Mutating a nanobody against an oyster LRRNT domain-containing protein

The nanobody covers a row of strands and their adjoining loops on an LRRNT domain-containing protein from Crassostrea gigas, a surface that mixes tyrosines with charged and polar side chains. All structures and effects here come from comparing computer predictions, not from measurements.

The target sequence is MTTVACPAPCTCRPASSCTGTYVDCSYKGLKEVPTGIPKDTCWLVLRNNQISRIDNNTFKGLPQLEILLLYSNQITTIDNNAFAGLSQLNKLELSYNRITRIDNNTFAGLSRLNILCITRLRVNATCSSACVRTVKDVKKKWQDIQSHTKKEEANRYKRMIKHLRHI

The starting binder is QVQLVESGGGLVQAGGSLRLSCVVSGSVSNVDAMGWYRQAPGKQRELVAAIRSDGDTYYVDSVKGRFTISKDNAKKTVYLQMNSLKPEDTADYFCNLELGGTYVRMVWGQGTQVTVSS

The predicted pose of the binder on its target:
């Protein structure tokens, strides 16, 4: 078995469904995406942590990334070029986060993106209702959500907070 | 259709113990993890403990050594044993089931209140 340097909280192994490294950092209480993720990583699992921000440098240098799972974190902020250069990205899971806005360029260059899940609700929502298949559809879908009245978005946020206290 | 029902919450003095239970009903497949989250008034829901399908466990630092997550597959039940309770542990505690597959799904229970008096 060949191993590359793996971030201490994570486990790394050869991926079975893509060419490169599978890196699993899930359920580690991480507040930030760890440094030192192998450059040949094709499948990166960061679910169920406490990550709050994705900046322009977070995934820089992972050009082979095909599957990125960030669901069930505390993400509020994604910088406008956060996913730049991830031209192989096929699945991006951002469900069960706290994202309130997305910049125009956030998904630029993701021509192979097939599955994107970005629901704002953390309660029993499935990804299927918000999943889209193209970069154009992703931008339109998110822009439609943002252009939904700010009043309705604020009301949904209030209901979500109240609902989460009951679940 | 899968449902989660929590029990075992209540009022307890600091230093005391409680055992939370979460019964999973219905058919499930692709279970990646089971866990307990908590939410105190005015705070965000936080992961407290999890047990993954491979048996690996996680605990937030504030509960390490005091709380233990376990499961009984025959009873389809996950437990959180909470010892040496502190007032800071006061919160609604929620059971969670993470189902994988093409589209991830998080299933939540209704919650059970734990109140730790000083």

Each candidate is made from, and compared with, the best design so far, called the parent. Mutated residues always belong to the binder.

What does A33W/Y103M/M106Y do? In CDR1, A33 rests on target Y27; in CDR3, Y103 meets target I115, C127 and C131, and M106 meets target Y96. Predicted affinity decreases. The binder sits differently: W33 keeps target Y27, M103 keeps only I115, and Y106 moves to Y71 and S129. Added bulk may force the rearrangement.

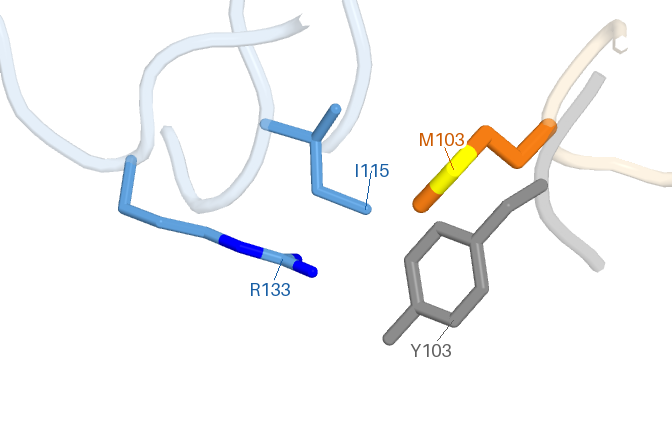
Y103M near target I115 and R133, with the parent overlaid on the new pose (old side chain gray, new orange, target residues blue). The close-ups each come from a single predicted structure, whose polar contacts are dashed; some don't hold up in repeat predictions, and the text doesn't count them.

How does D32G/R52E/N96S fare? D32 grazes target R47 and Y71, and N96 grazes target Y27. R52, in CDR2, salt-bridges target D24, hydrogen-bonds S26 and lies against Y27, close to the like-charged R47. This candidate is expected to be a much weaker binder. It has no reliable placement, though repulsion between E52 and target D24 could contribute.

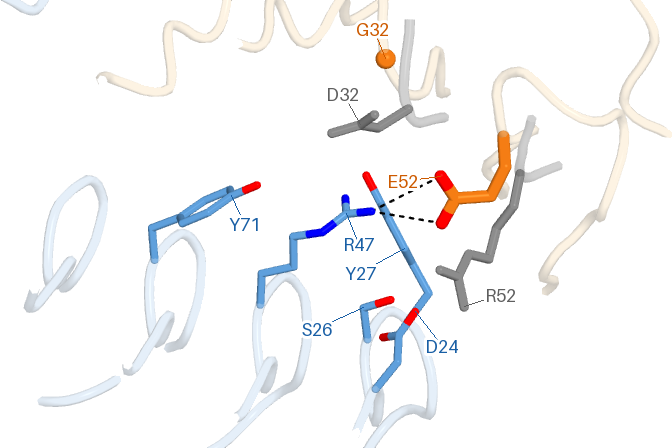
R52E and D32G with target D24, S26, Y27, R47 and Y71.

What about Y103L/M106R, which alters the contacts with the target's I115/C127/C131 patch and Y96? Predicted affinity is about unchanged. In a shifted pose, L103 keeps only target I115, while R106 lies against target Y71 and Y96 and hydrogen-bonds S72. Gains and losses may cancel.

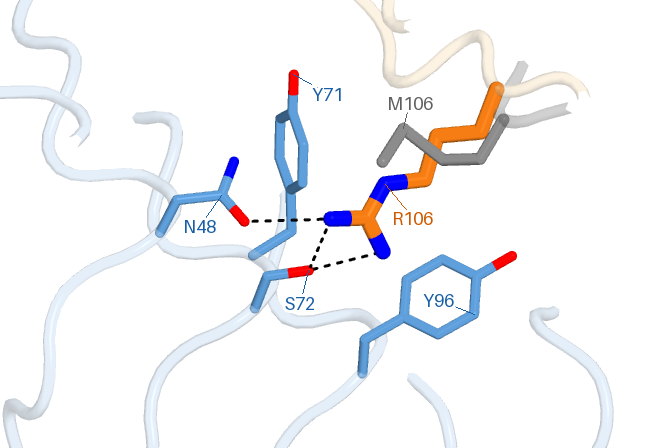
M106R with target N48, Y71, S72 and Y96.

What follows from T102N/Y103D, where the T102 backbone hydrogen-bonds target K91 and Y103 covers that same patch? The pair is expected to hurt. N102 keeps the backbone bond, but D103 only skims target K91, I115 and R133. A short, charged side chain probably suits the nonpolar patch poorly.

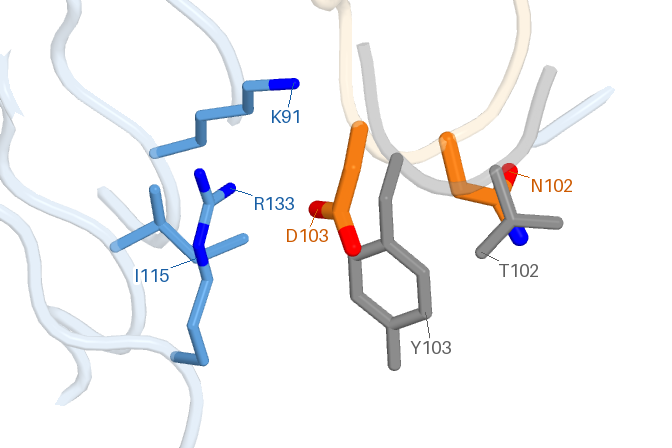
Y103D and T102N near target K91, I115 and R133, with the parent overlaid on the new pose.

What is the effect of E98G/Y103A? Besides changing Y103, it replaces a CDR3 glutamate that salt-bridges target R47 and hydrogen-bonds Y27 and Y71. Predicted affinity decreases sharply. No dependable pose emerges, plausibly because a polar network and an aromatic contact vanish together.

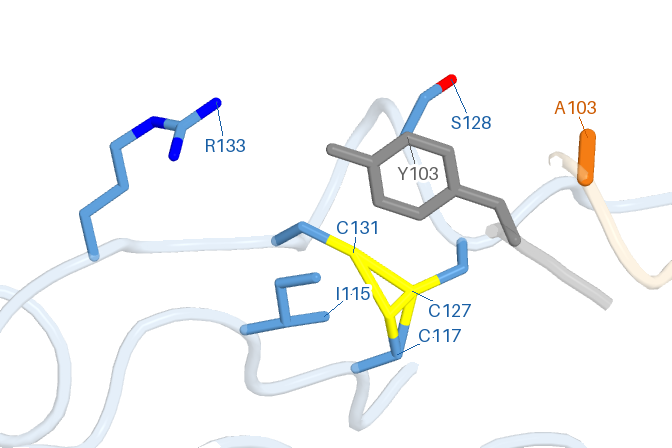
Y103A, overlaid on the parent's pose, near target I115, C127 and C131.

Does A33V/Y58M matter, given that A33 touches target Y27 and Y58, in CDR2, spans target Y27, K28 and G29? It is expected to hurt badly. The binder's position becomes uncertain; crowding by valine or loss of the flat ring might disturb the fit around target Y27.

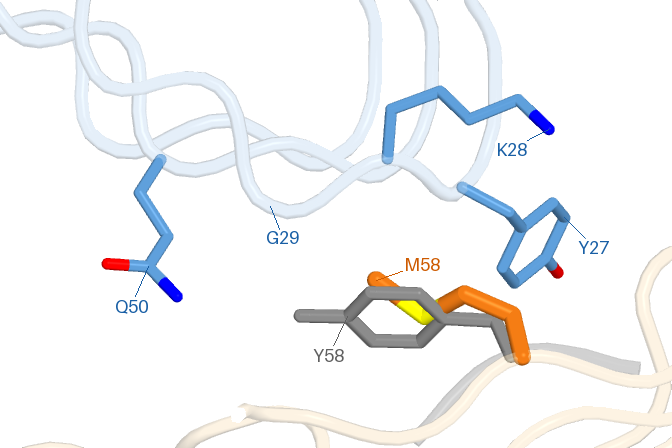
Y58M, overlaid on the parent's pose, near target Y27, K28 and G29.

What happens with A50E/T102W, where A50 in CDR2 sits against target Y27 and T102 has its backbone bond to target K91? A far weaker binder is expected. The new contacts cannot be assigned, but burying a charge beside target Y27 could be costly, as could accommodating tryptophan.

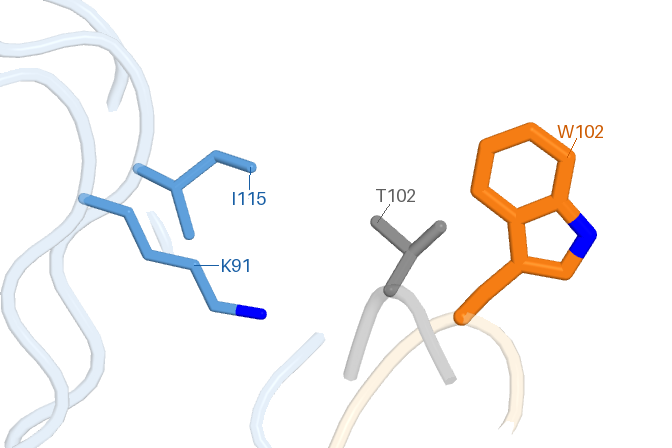
T102W, overlaid on the parent's pose, near target K91 and I115.

How does D32A/G100Y compare? D32 only brushes target R47 and Y71, and G100 in CDR3 has no consistent partner. Predicted affinity increases, and this candidate becomes the parent. The pose shifts, with Y100 lying against target L69, Y71 and K91 and hydrogen-bonding K91, while A32 still brushes target R47. The ring probably fills unused space, although its effect is not separated from that of D32A.

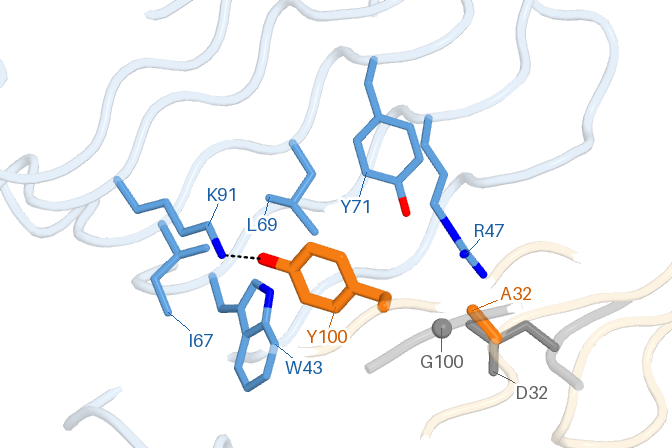
G100Y and D32A with target R47, L69, Y71 and K91.

What does Y58L/M106F bring, with Y58 along target Y27, K28 and G29, and M106 now against target Y71 and Y96? The candidate is expected to be a weaker binder. F106 keeps both tyrosine contacts, while L58 loses target G29, suggesting that leucine covers this loop less well.

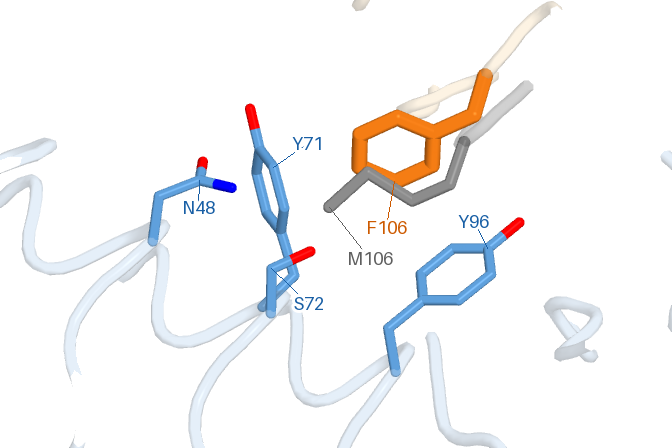
M106F with target N48, Y71, S72 and Y96.

And Y103G/R105G, when Y103 now rests on target C117 and R105 has no stable contact? Predicted affinity falls steeply, and no trustworthy pose remains. The sparse old contacts hardly explain this; the glycines may make CDR3 too flexible.

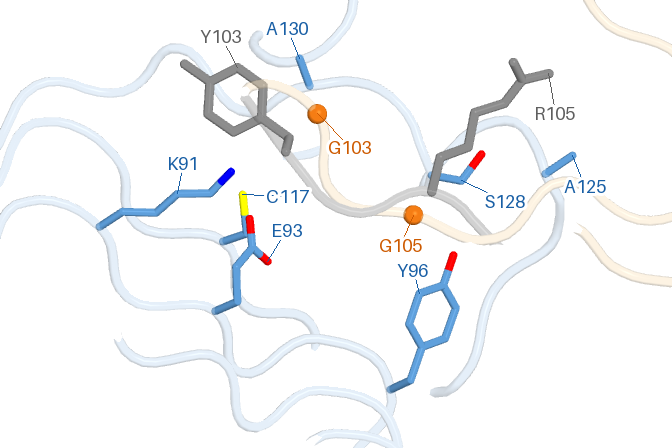
Y103G and R105G with target K91, E93, Y96 and C117.

What comes of Y58R/N96R, replacing the ring on the target's Y27 to G29 loop and a CDR3 asparagine that grazes Y27? It is expected to make little difference. R58 loses target G29 and framework L47 loses target Y27, but R96 hydrogen-bonds target Y27 and N48, which may compensate.

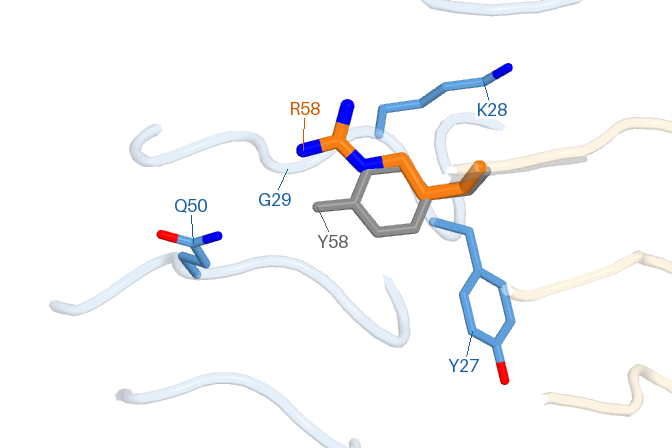
Y58R with target Y27, K28, G29 and Q50.

How does R52Q/G101R/T102D turn out? R52 salt-bridges target D24 and contacts S26 and Y27, near the like-charged K28. G101 skims target K91, to which the T102 backbone bonds. A stronger binder is expected, and all three mutations carry forward. Q52 keeps target Y27 and hydrogen-bonds R47, D102 adds a salt bridge to target K91, and R101 still only skims it. Relief of charge repulsion, the new salt bridge or the accompanying shift in pose could be responsible.

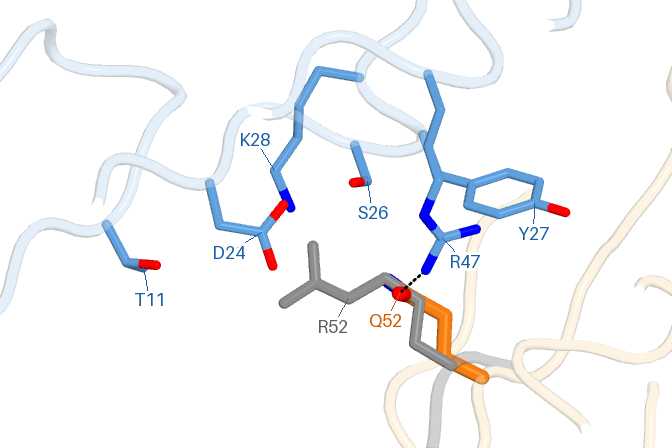
R52Q with target D24, S26, Y27, K28 and R47.

What does Y103L/M106A do? Y103 now scarcely reaches target E93 and C117, while M106 lies on target Y71 and Y96, with a backbone bond to the latter. The mutations are expected to hurt greatly, leaving the binder's placement unresolved. Y103L was tolerated alongside R106, which points toward the small alanine, but that was in a different parent.

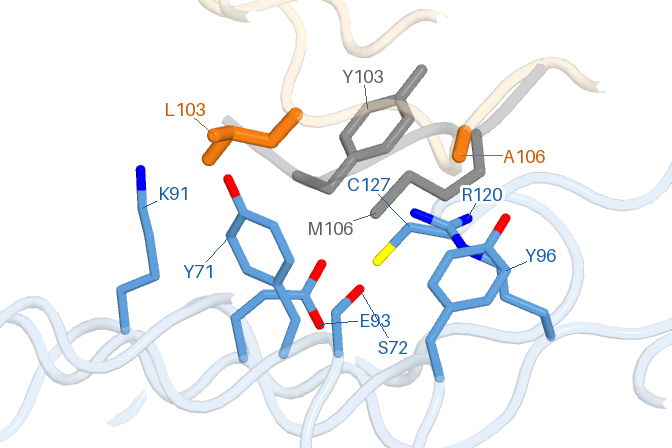
Y103L and M106A, overlaid on the parent's pose, near target Y71, E93 and Y96.

What about Y58E/M106W, changing the residues on the target's Y27 to G29 loop and its Y71/Y96 pair? Predicted affinity decreases greatly. W106 touches both tyrosines but lacks the backbone bond, E58 keeps only target Y27, and D102 loses its backbone bond to target K91. Glutamate may cover the loop poorly, and tryptophan may displace CDR3.

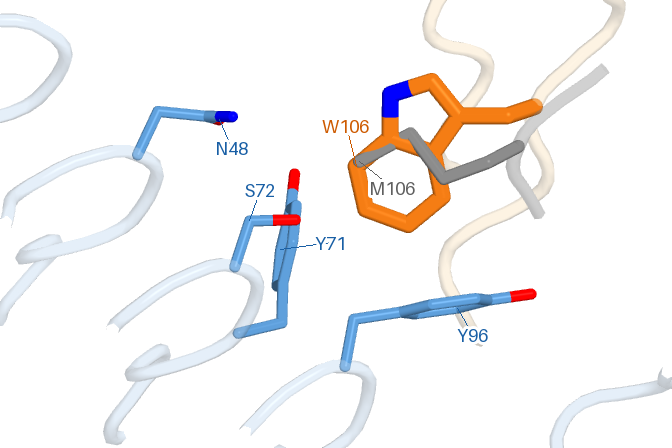
M106W with target N48, Y71, S72 and Y96.

Where does D102S/M106Y lead, given the D102 salt bridge to target K91 and the M106 contacts with target Y71 and Y96? It is expected to help, and becomes the parent. S102 retains only the backbone bond, while Y106 rests on target Y96 and hydrogen-bonds N48 and S72. Tyrosine's hydroxyl likely suits this polar rim. M106Y also appeared in the unfavorable first candidate, so its companions or surroundings apparently matter.

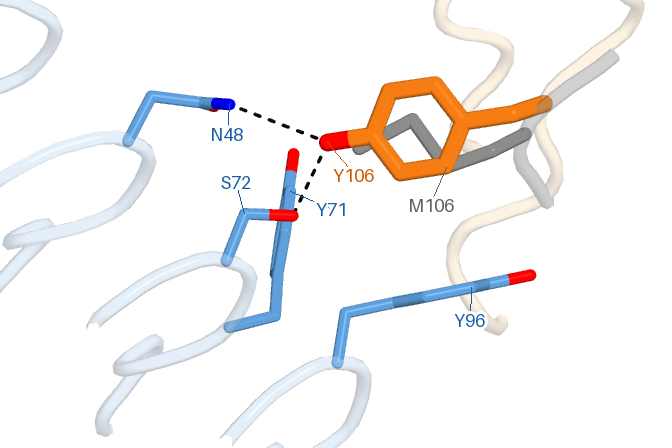
M106Y with target N48, Y71, S72 and Y96.

How does A32G/Y103L fare, with A32 brushing target R47 and Y103 now on target C131? It is expected to be a much weaker binder. Both new residues keep those contacts, but Y100 loses target L69 and binder V104 loses a backbone bond to target E93. The effect seems indirect, perhaps through altered loop shape.

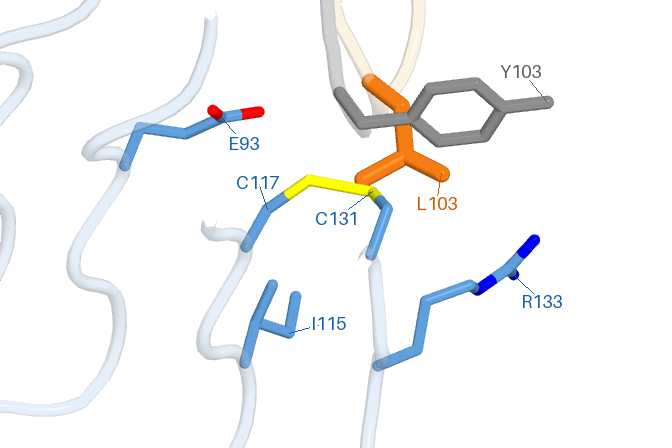
Y103L with target E93, I115, C117 and C131.

The best design carries D32A/R52Q/G100Y/G101R/T102S/M106Y and is expected to be a far stronger binder than the start, with a confidently modelled interface. Its sequence is QVQLVESGGGLVQAGGSLRLSCVVSGSVSNVAAMGWYRQAPGKQRELVAAIQSDGDTYYVDSVKGRFTISKDNAKKTVYLQMNSLKPEDTADYFCNLELYRSYVRYVWGQGTQVTVSS

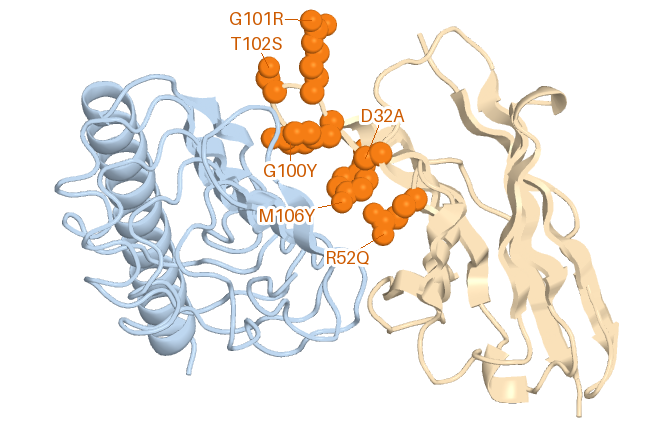
The final complex, with the target pale blue, the binder pale orange and side chains that differ from the start as orange spheres.

The predictions favor surrounding target Y27 with the binder's small A33 and A50, nonpolar L47 and aromatic Y58, while binder D56 pairs with target K28. Target R47 is met by a neutral polar Q52 and an acidic E98, which also bonds target Y27 and Y71. In CDR3, they favor tyrosine at 100 against target L69, Y71 and K91, valine at 104 against target Y71 and Y96, and tyrosine at 106 reaching target N48, S72 and Y96. Position 102 holds target K91 through its backbone and accepts several small polar side chains, while 103 is safest as tyrosine.

They disfavor candidates with acidic residues at 50, 52, 58 or 103, extra bulk at 33, new glycines in the binding loops, or alanine or tryptophan at 106. Because every candidate combines mutations, each of these single-position preferences remains an inference.